# Changing an antibody Fv against ribosomal protein bS16

The target was the bacterial small ribosomal subunit protein bS16.

Target sequence: MLRIRLSRHGRKKDPHYRVVVAEKHKAREGRFVEIVGYYNPALKPVRLKLDLDRIEHWVKQGAQPSNTVRVLINKVRQST

Starting Fv, numbered sequentially along each chain: VH: QVQLQQPGTDLVKPGASVKLSCKASGYTFTKHDIHWVKQRPGQGLEWIGNIMFRIEYSNQNEKFKNKATLTVDKSSSTAYMHLSSLTSEDSAVYYCAILTRKGDYWGQGTTLTVSS VL: DIVMTQSQKFMSTSVGDRVSVTCKASQNVGRAVAWYQQKPGQSPKALIYSASNRFSGVPDRFTGSGSGTDFTLTISDVQSEDLTEYFCEQEYLTPYTFGGGTKLEIK

A model of the two together, with the target as the first chain:
Amino acid sequence: MLRIRLSRHGRKKDPHYRVVVAEKHKAREGRFVEIVGYYNPALKPVRLKLDLDRIEHWVKQGAQPSNTVRVLINKVRQST
Amino acid sequence: QVQLQQPGTDLVKPGASVKLSCKASGYTFTKHDIHWVKQRPGQGLEWIGNIMFRIEYSNQNEKFKNKATLTVDKSSSTAYMHLSSLTSEDSAVYYCAILTRKGDYWGQGTTLTVSS
Amino acid sequence: DIVMTQSQKFMSTSVGDRVSVTCKASQNVGRAVAWYQQKPGQSPKALIYSASNRFSGVPDRFTGSGSGTDFTLTISDVQSEDLTEYFCEQEYLTPYTFGGGTKLEIK
């Protein structure tokens, strides 16, 4: 089953994330079905960029966003 | 099928800048990162960075922060790497690549020679 | 930066043999390792992703294994076209980093 989730990309002192479509079970795989966004919570302002069209596509195909990703999607939609 | 087209060679003088291109062709390509890799004899392979094609976000190796700038042109499906203040240390083969679960697609590489 | 070490720069083998190329990460990278083949004058060709997943079109004689810090590319029934160079690469954290390479040579 596919999920839309954060994947850590930066080091612990410089946390930044990709938003990815991937399997729920496996961490640290290096490759994903698709990368649909970027999230850097350490920046001011926070850097958040999502490909909403691709996220919607995968949700229609049955991929489930994590709770964190749902929050981020809502933030992006409120800003636009 | 995706193909990445790079110019074969470029000869430039020290101190100049160059813009290396990487055109994705065969099919419209939009959902994967373009990675750039430098290869020198004795230095092996070095990852320069990647750029997310659809949302135009890049990550760069800190080593190349002030040397390389990654951009994309979505309308032509072309990624660019601008190299500035060229020295002999920049003489190398530069590859672009798309790295996926279904296959890797590597350009043939651009051989850059920096010579006075 | 995560250092990927291929301790053997050269390995001698014969056609038909079984050979294993090793790669060690300086920290736990999970399964985020790829293996590449590179022939002289050519771009790298990916063989394995996520430590053990063979790409379509890569012969069955290529097998990847390992997780964490220790990774192996095994070539069974070595063919003459396999006598070239192999690199590992970690794709866990940026910057992505490559091993120094291992050249397989005819014995």

All structures and binding outcomes here were computed, and no affinity measurement supports them.

## H:Y57K

We begin with H:Y57K, which made predicted binding much weaker. (H: and L: mark the binder's heavy and light chains; unprefixed residues are the target's.) This CDR-H2 tyrosine had rested against Y38, and with lysine there, no reliable pose emerged. A flexible, charged chain was probably a poor substitute for the ring. The starting design remained the running best.

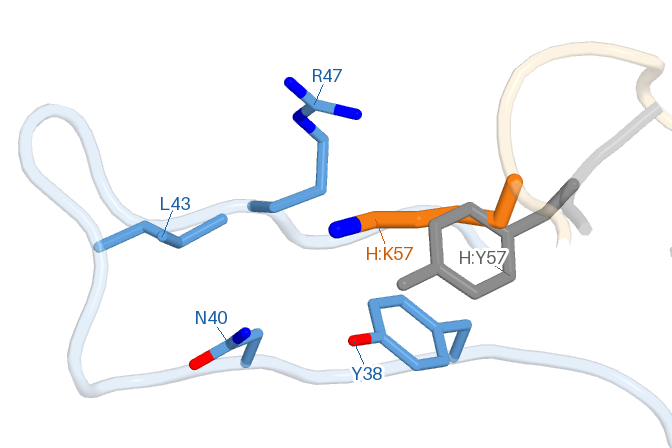
H:Y57K overlaid on the earlier pose near Y38 and R47, with the old side chain gray, the new one orange and target residues blue. These views use one predicted model apiece and draw its polar contacts as dashes; the text follows the consensus of the predictions, so the two can differ.

## L:T94D

With L:T94D in CDR-L3, the modelled interaction got stronger. Threonine had only packed against H9. Aspartate kept that contact and added a backbone hydrogen bond with H9, a hydrogen bond to H16 and a salt bridge with R18. Placing an acid beside this basic patch apparently outweighed the loss of L:N28's hydrogen bonds to R28. This mutant became the running best.

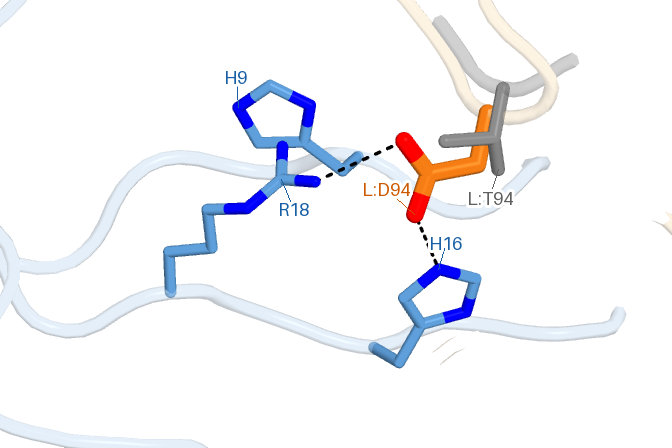
L:T94D beside H9, H16 and R18.

## L:R31Q, L:Y92A and L:L93I

Together, L:R31Q, L:Y92A and L:L93I left predicted binding about the same. In CDR-L1, glutamine gave up the salt bridge with E29 but kept the backbone pairing with R28. In CDR-L3, alanine traded a hydrogen bond to R28 for one from its backbone to H9, while isoleucine packed against R11 and R28 instead of H9. Gains and losses may have cancelled, and the running best stood.

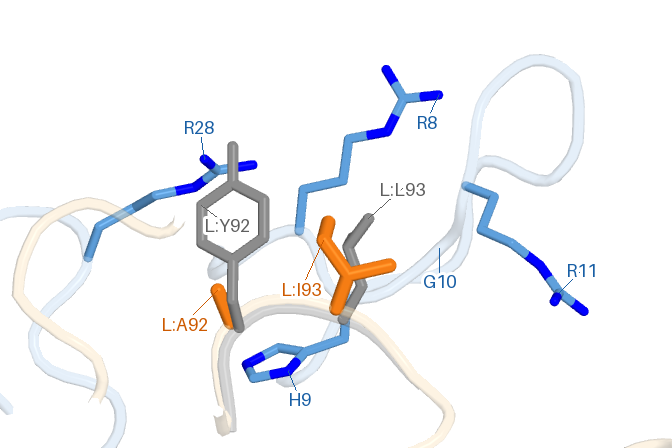
L:L93I and L:Y92A near H9, R11 and R28.

## H:D33P and H:L99K

Predicted binding was stronger with H:D33P and H:L99K. The CDR-H1 aspartate had only grazed R18 and I35, whereas proline settled against I35, a plausible nonpolar match. In CDR-H3, lysine packed against R31, which leucine had hardly reached, despite their shared positive charge. Neither change could be credited alone, and both joined the running best.

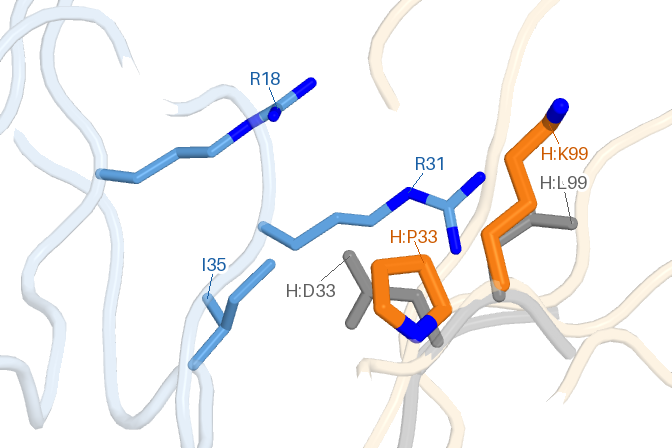
H:D33P and H:L99K with R18, R31 and I35.

## L:N28Q and L:F55W

Combining L:N28Q with L:F55W weakened the modelled interaction sharply. The CDR-L1 asparagine hydrogen-bonded to R28 in the running best, but the longer glutamine only brushed it. In CDR-L2, tryptophan made as little contact with R31 as phenylalanine had. Hydrogen bonds from L:Y36 to R31 and L:Y92 to R28 also vanished, suggesting a disturbance around both arginines. The pair was dropped.

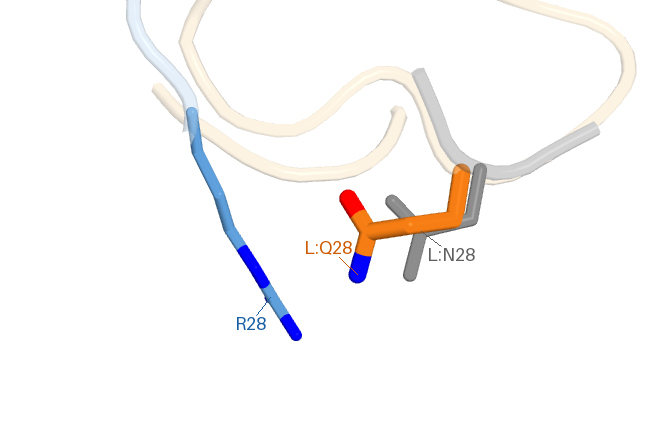
L:N28Q beside R28.

## H:R101Q and L:Y92F

H:R101Q with L:Y92F made little difference to predicted binding. Glutamine in CDR-H3 lost the salt bridge with E23, yet still hydrogen-bonded to the R31 backbone and packed against R31 and F32. Phenylalanine stayed against R28 without tyrosine's hydrogen bond. The lost bonds seemed dispensable, although a new one from L:S50 to E29 may have compensated. Neither change was kept.

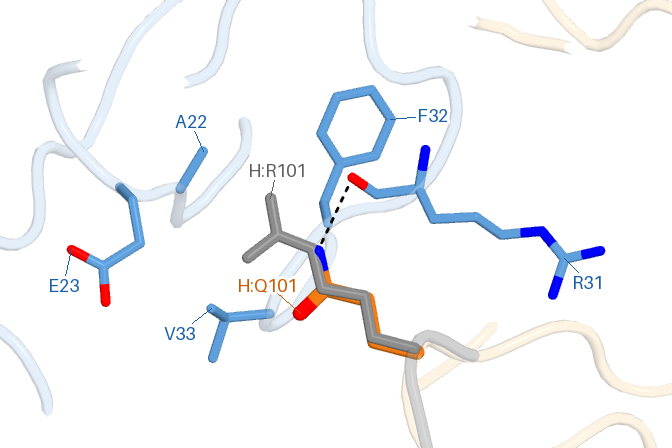
H:R101Q near E23, R31 and F32.

## H:P33K, L:E91Y and L:D94S

The mutant carrying H:P33K, L:E91Y and L:D94S had far weaker predicted binding. It replaced the proline against I35 and removed the CDR-L3 acids that had paired with R31 and R18. Adding positive charge while removing negative charge probably suited this arginine-rich surface badly, but without a dependable pose, the new contacts were unknown. The running best stayed.

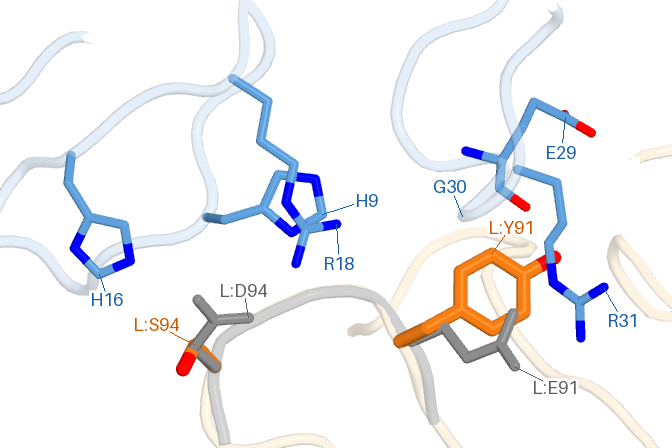
L:E91Y and L:D94S overlaid on the earlier pose near H9, R18 and R31.

## H:K102Y

After H:K102Y, the modelled interaction was essentially unchanged. This CDR-H3 lysine had no lasting contact with the target, and tyrosine merely skimmed V33. The position appeared too peripheral for a ring to help, so lysine stayed.

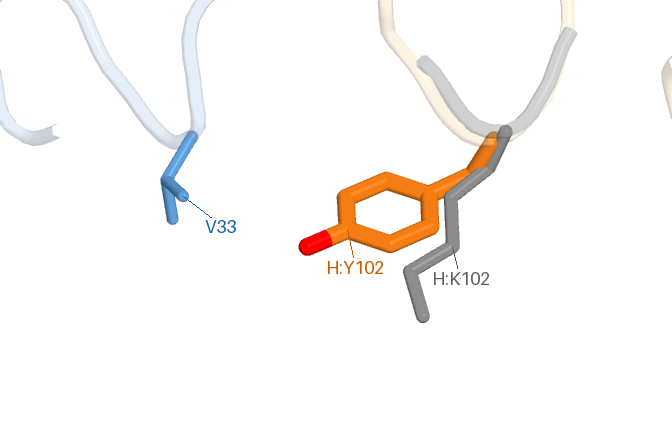
H:K102Y near V33.

## H:N59A and H:R101T

Predicted binding got weaker with H:N59A and H:R101T. Alanine in CDR-H2 lost asparagine's contact with Y38. Threonine still packed against R31 and F32, but lost both the E23 salt bridge and the hydrogen bond to the R31 backbone. The earlier glutamine had kept that hydrogen bond, hinting that reach mattered here, though the alanine could also have been responsible. Both were discarded.

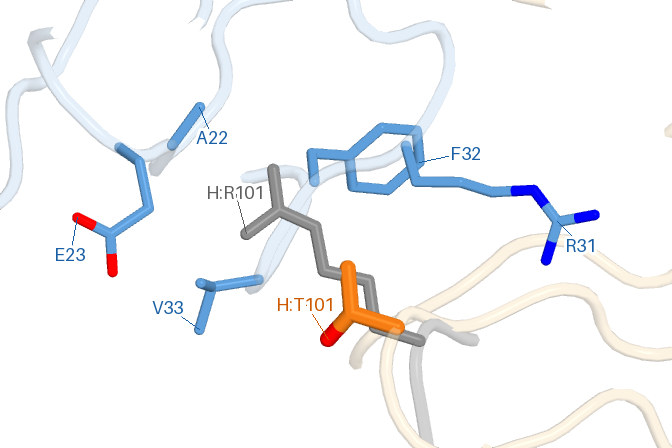
H:R101T near E23, R31 and F32.

## H:R101P, L:S50T and L:D94T

A large drop in predicted binding followed H:R101P, L:S50T and L:D94T. Proline retained packing against R31 and F32 but none of arginine's polar bonds. Threonine at L:50, in CDR-L2, lost the hydrogen bond to the E29 backbone. Returning L:94 to threonine surrendered the bonds to H16 and R18. The losses probably added up, and the running best held.

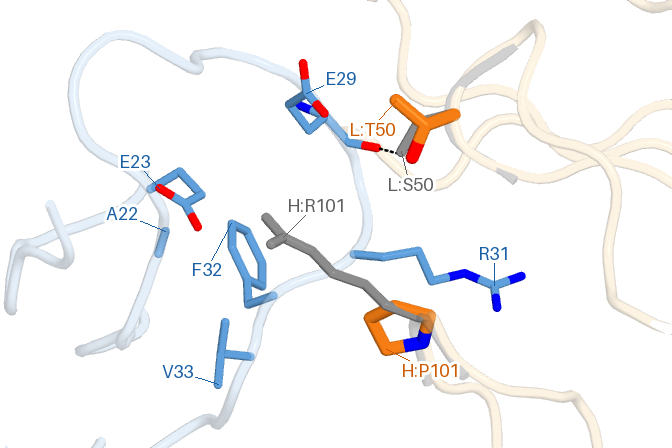
H:R101P and L:S50T with E23, E29, R31 and F32.

## H:Y57T and H:D104Y

With H:Y57T and H:D104Y, the modelled interaction became much weaker. The H:57 ring had lain against Y38, R47 and K49, a surface threonine was probably too small to cover. The CDR-H3 aspartate had formed a salt bridge with R31, which neutral tyrosine could not replace. No trustworthy pose was found, and neither change went forward.

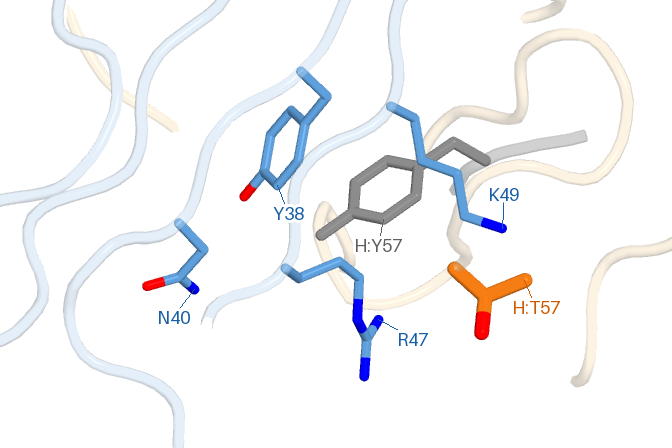
H:Y57T overlaid on the earlier pose near Y38, R47 and K49.

## H:Y57S, L:Y92I and L:D94L

H:Y57S, L:Y92I and L:D94L made predicted binding far weaker. They removed the ring against Y38, the ring against R28 and the acid paired with R18. The pose was too uncertain to interpret, though every replacement of H:Y57 had now coincided with such uncertainty. The running best was retained.

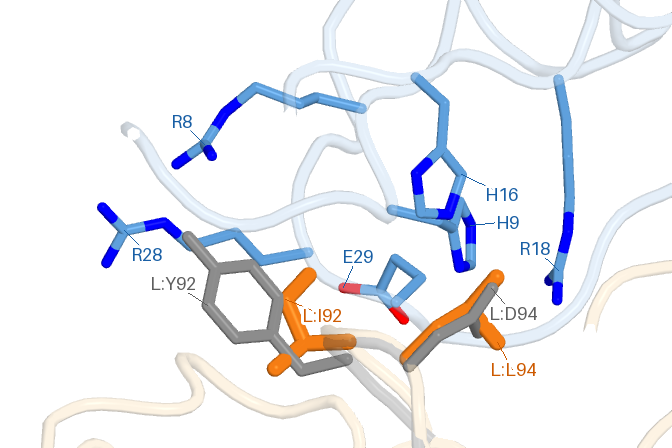
L:Y92I and L:D94L overlaid on the earlier pose near H9, R18 and R28.

## L:S50D

Predicted binding held roughly level with L:S50D. Serine had packed against E29 and hydrogen-bonded to its backbone. Aspartate instead met G30 and bonded to the R31 backbone, while CDR-L1 lost hydrogen bonds with R28. This looked like an even exchange, and serine stayed.

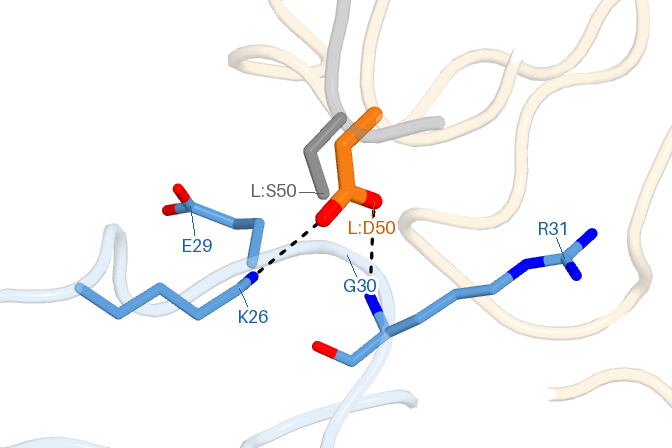
L:S50D near E29, G30 and R31.

## H:K31Y, H:S58P and L:L93E

The modelled interaction grew stronger with H:K31Y, H:S58P and L:L93E. In CDR-H1, tyrosine packed against E34 and R54, removing a positive charge from beside that arginine. Proline in CDR-H2 just reached R47, where serine had made no regular contact. Glutamate exchanged leucine's contact with H9 for a salt bridge with R8 and packing against G10 and R11. Better charge matching was a plausible cause, though no change was tested alone. All three entered the running best.

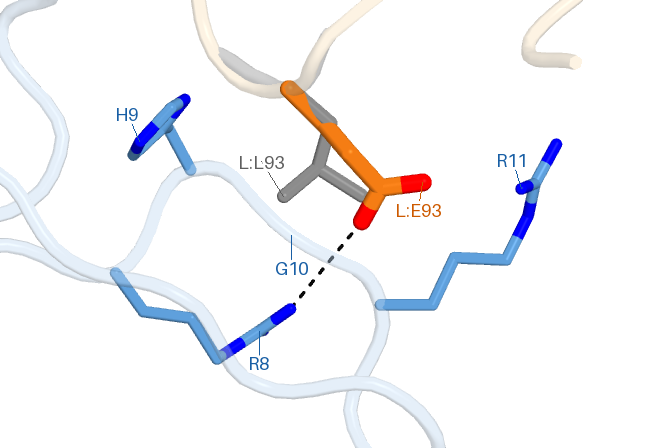
L:L93E beside R8, H9, G10 and R11.

## H:P33K

On its own, H:P33K left predicted binding much weaker. Lysine still packed against I35, but brought a positive charge close to R18, the partner of L:D94. That aspartate also lost some contact with H9. Repulsion was a likely cause, and could have contributed to the earlier result with this lysine. Proline stayed.

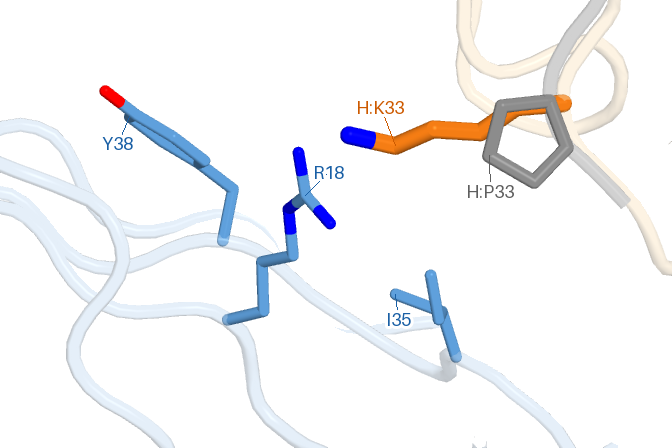
H:P33K near R18, I35 and Y38.

## H:Y31D and L:A32L

H:Y31D and L:A32L greatly weakened the modelled interaction. Aspartate lost tyrosine's packing against R54 and placed a negative charge beside E34. In CDR-L1, leucine pressed against R28, E29 and G30, but the backbone hydrogen bonds from L:A32 and L:R31 to R28 disappeared. Repulsion, crowding or both may have been responsible, and the running best stood.

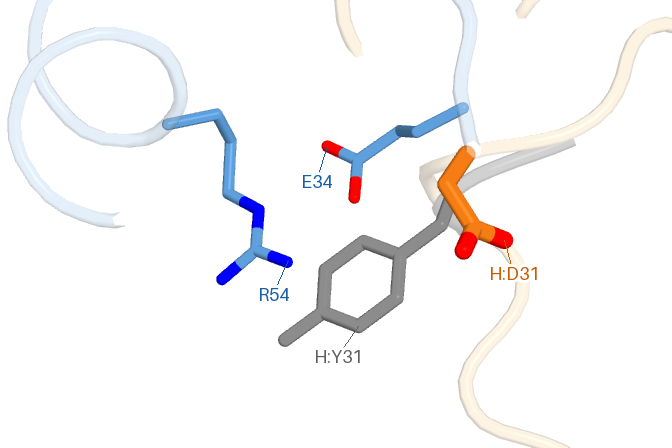
H:Y31D between E34 and R54.

## What this target wants

The best design overall carried H:K31Y, H:D33P, H:S58P, H:L99K, L:L93E and L:T94D. Its predicted binding was far stronger than at the start, with a confidently modelled interface.

Final sequences: VH: QVQLQQPGTDLVKPGASVKLSCKASGYTFTYHPIHWVKQRPGQGLEWIGNIMFRIEYPNQNEKFKNKATLTVDKSSSTAYMHLSSLTSEDSAVYYCAIKTRKGDYWGQGTTLTVSS VL: DIVMTQSQKFMSTSVGDRVSVTCKASQNVGRAVAWYQQKPGQSPKALIYSASNRFSGVPDRFTGSGSGTDFTLTISDVQSEDLTEYFCEQEYEDPYTFGGGTKLEIK

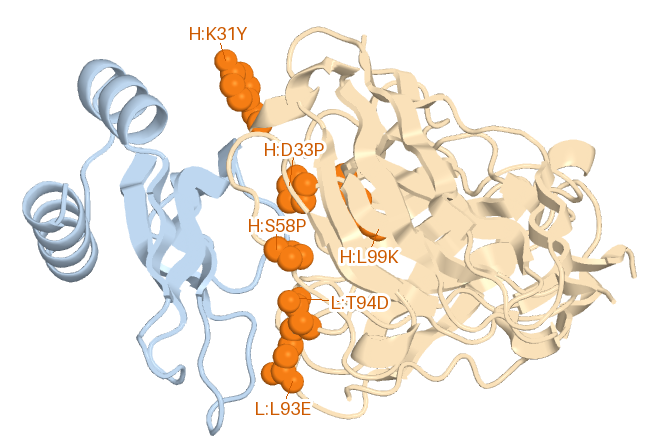
The final complex, with the target pale blue, the binder pale orange and changed side chains as orange spheres.

The predictions favored acids facing the target's arginines: L:D94 at R18, L:E93 at R8, and L:E91 and H:D104 at R31. Of these, only L:D94 was tested in isolation. They also favored tyrosine at H:57 against Y38, R47 and K49, and a compact, uncharged proline at H:33 against I35. At H:31, between oppositely charged E34 and R54, neutral tyrosine accompanied the best result.

Around the R28–R31 loop, the models favored preserving backbone hydrogen bonds, with a small residue at L:32 and a long polar one, arginine or glutamine, at H:101. L:50, L:92 and H:102 showed some tolerance. The clearest things to avoid, on these predictions, were lysine at H:33 and giving up the H:57 ring, followed by stripping acids from the basic surface or setting one beside E34.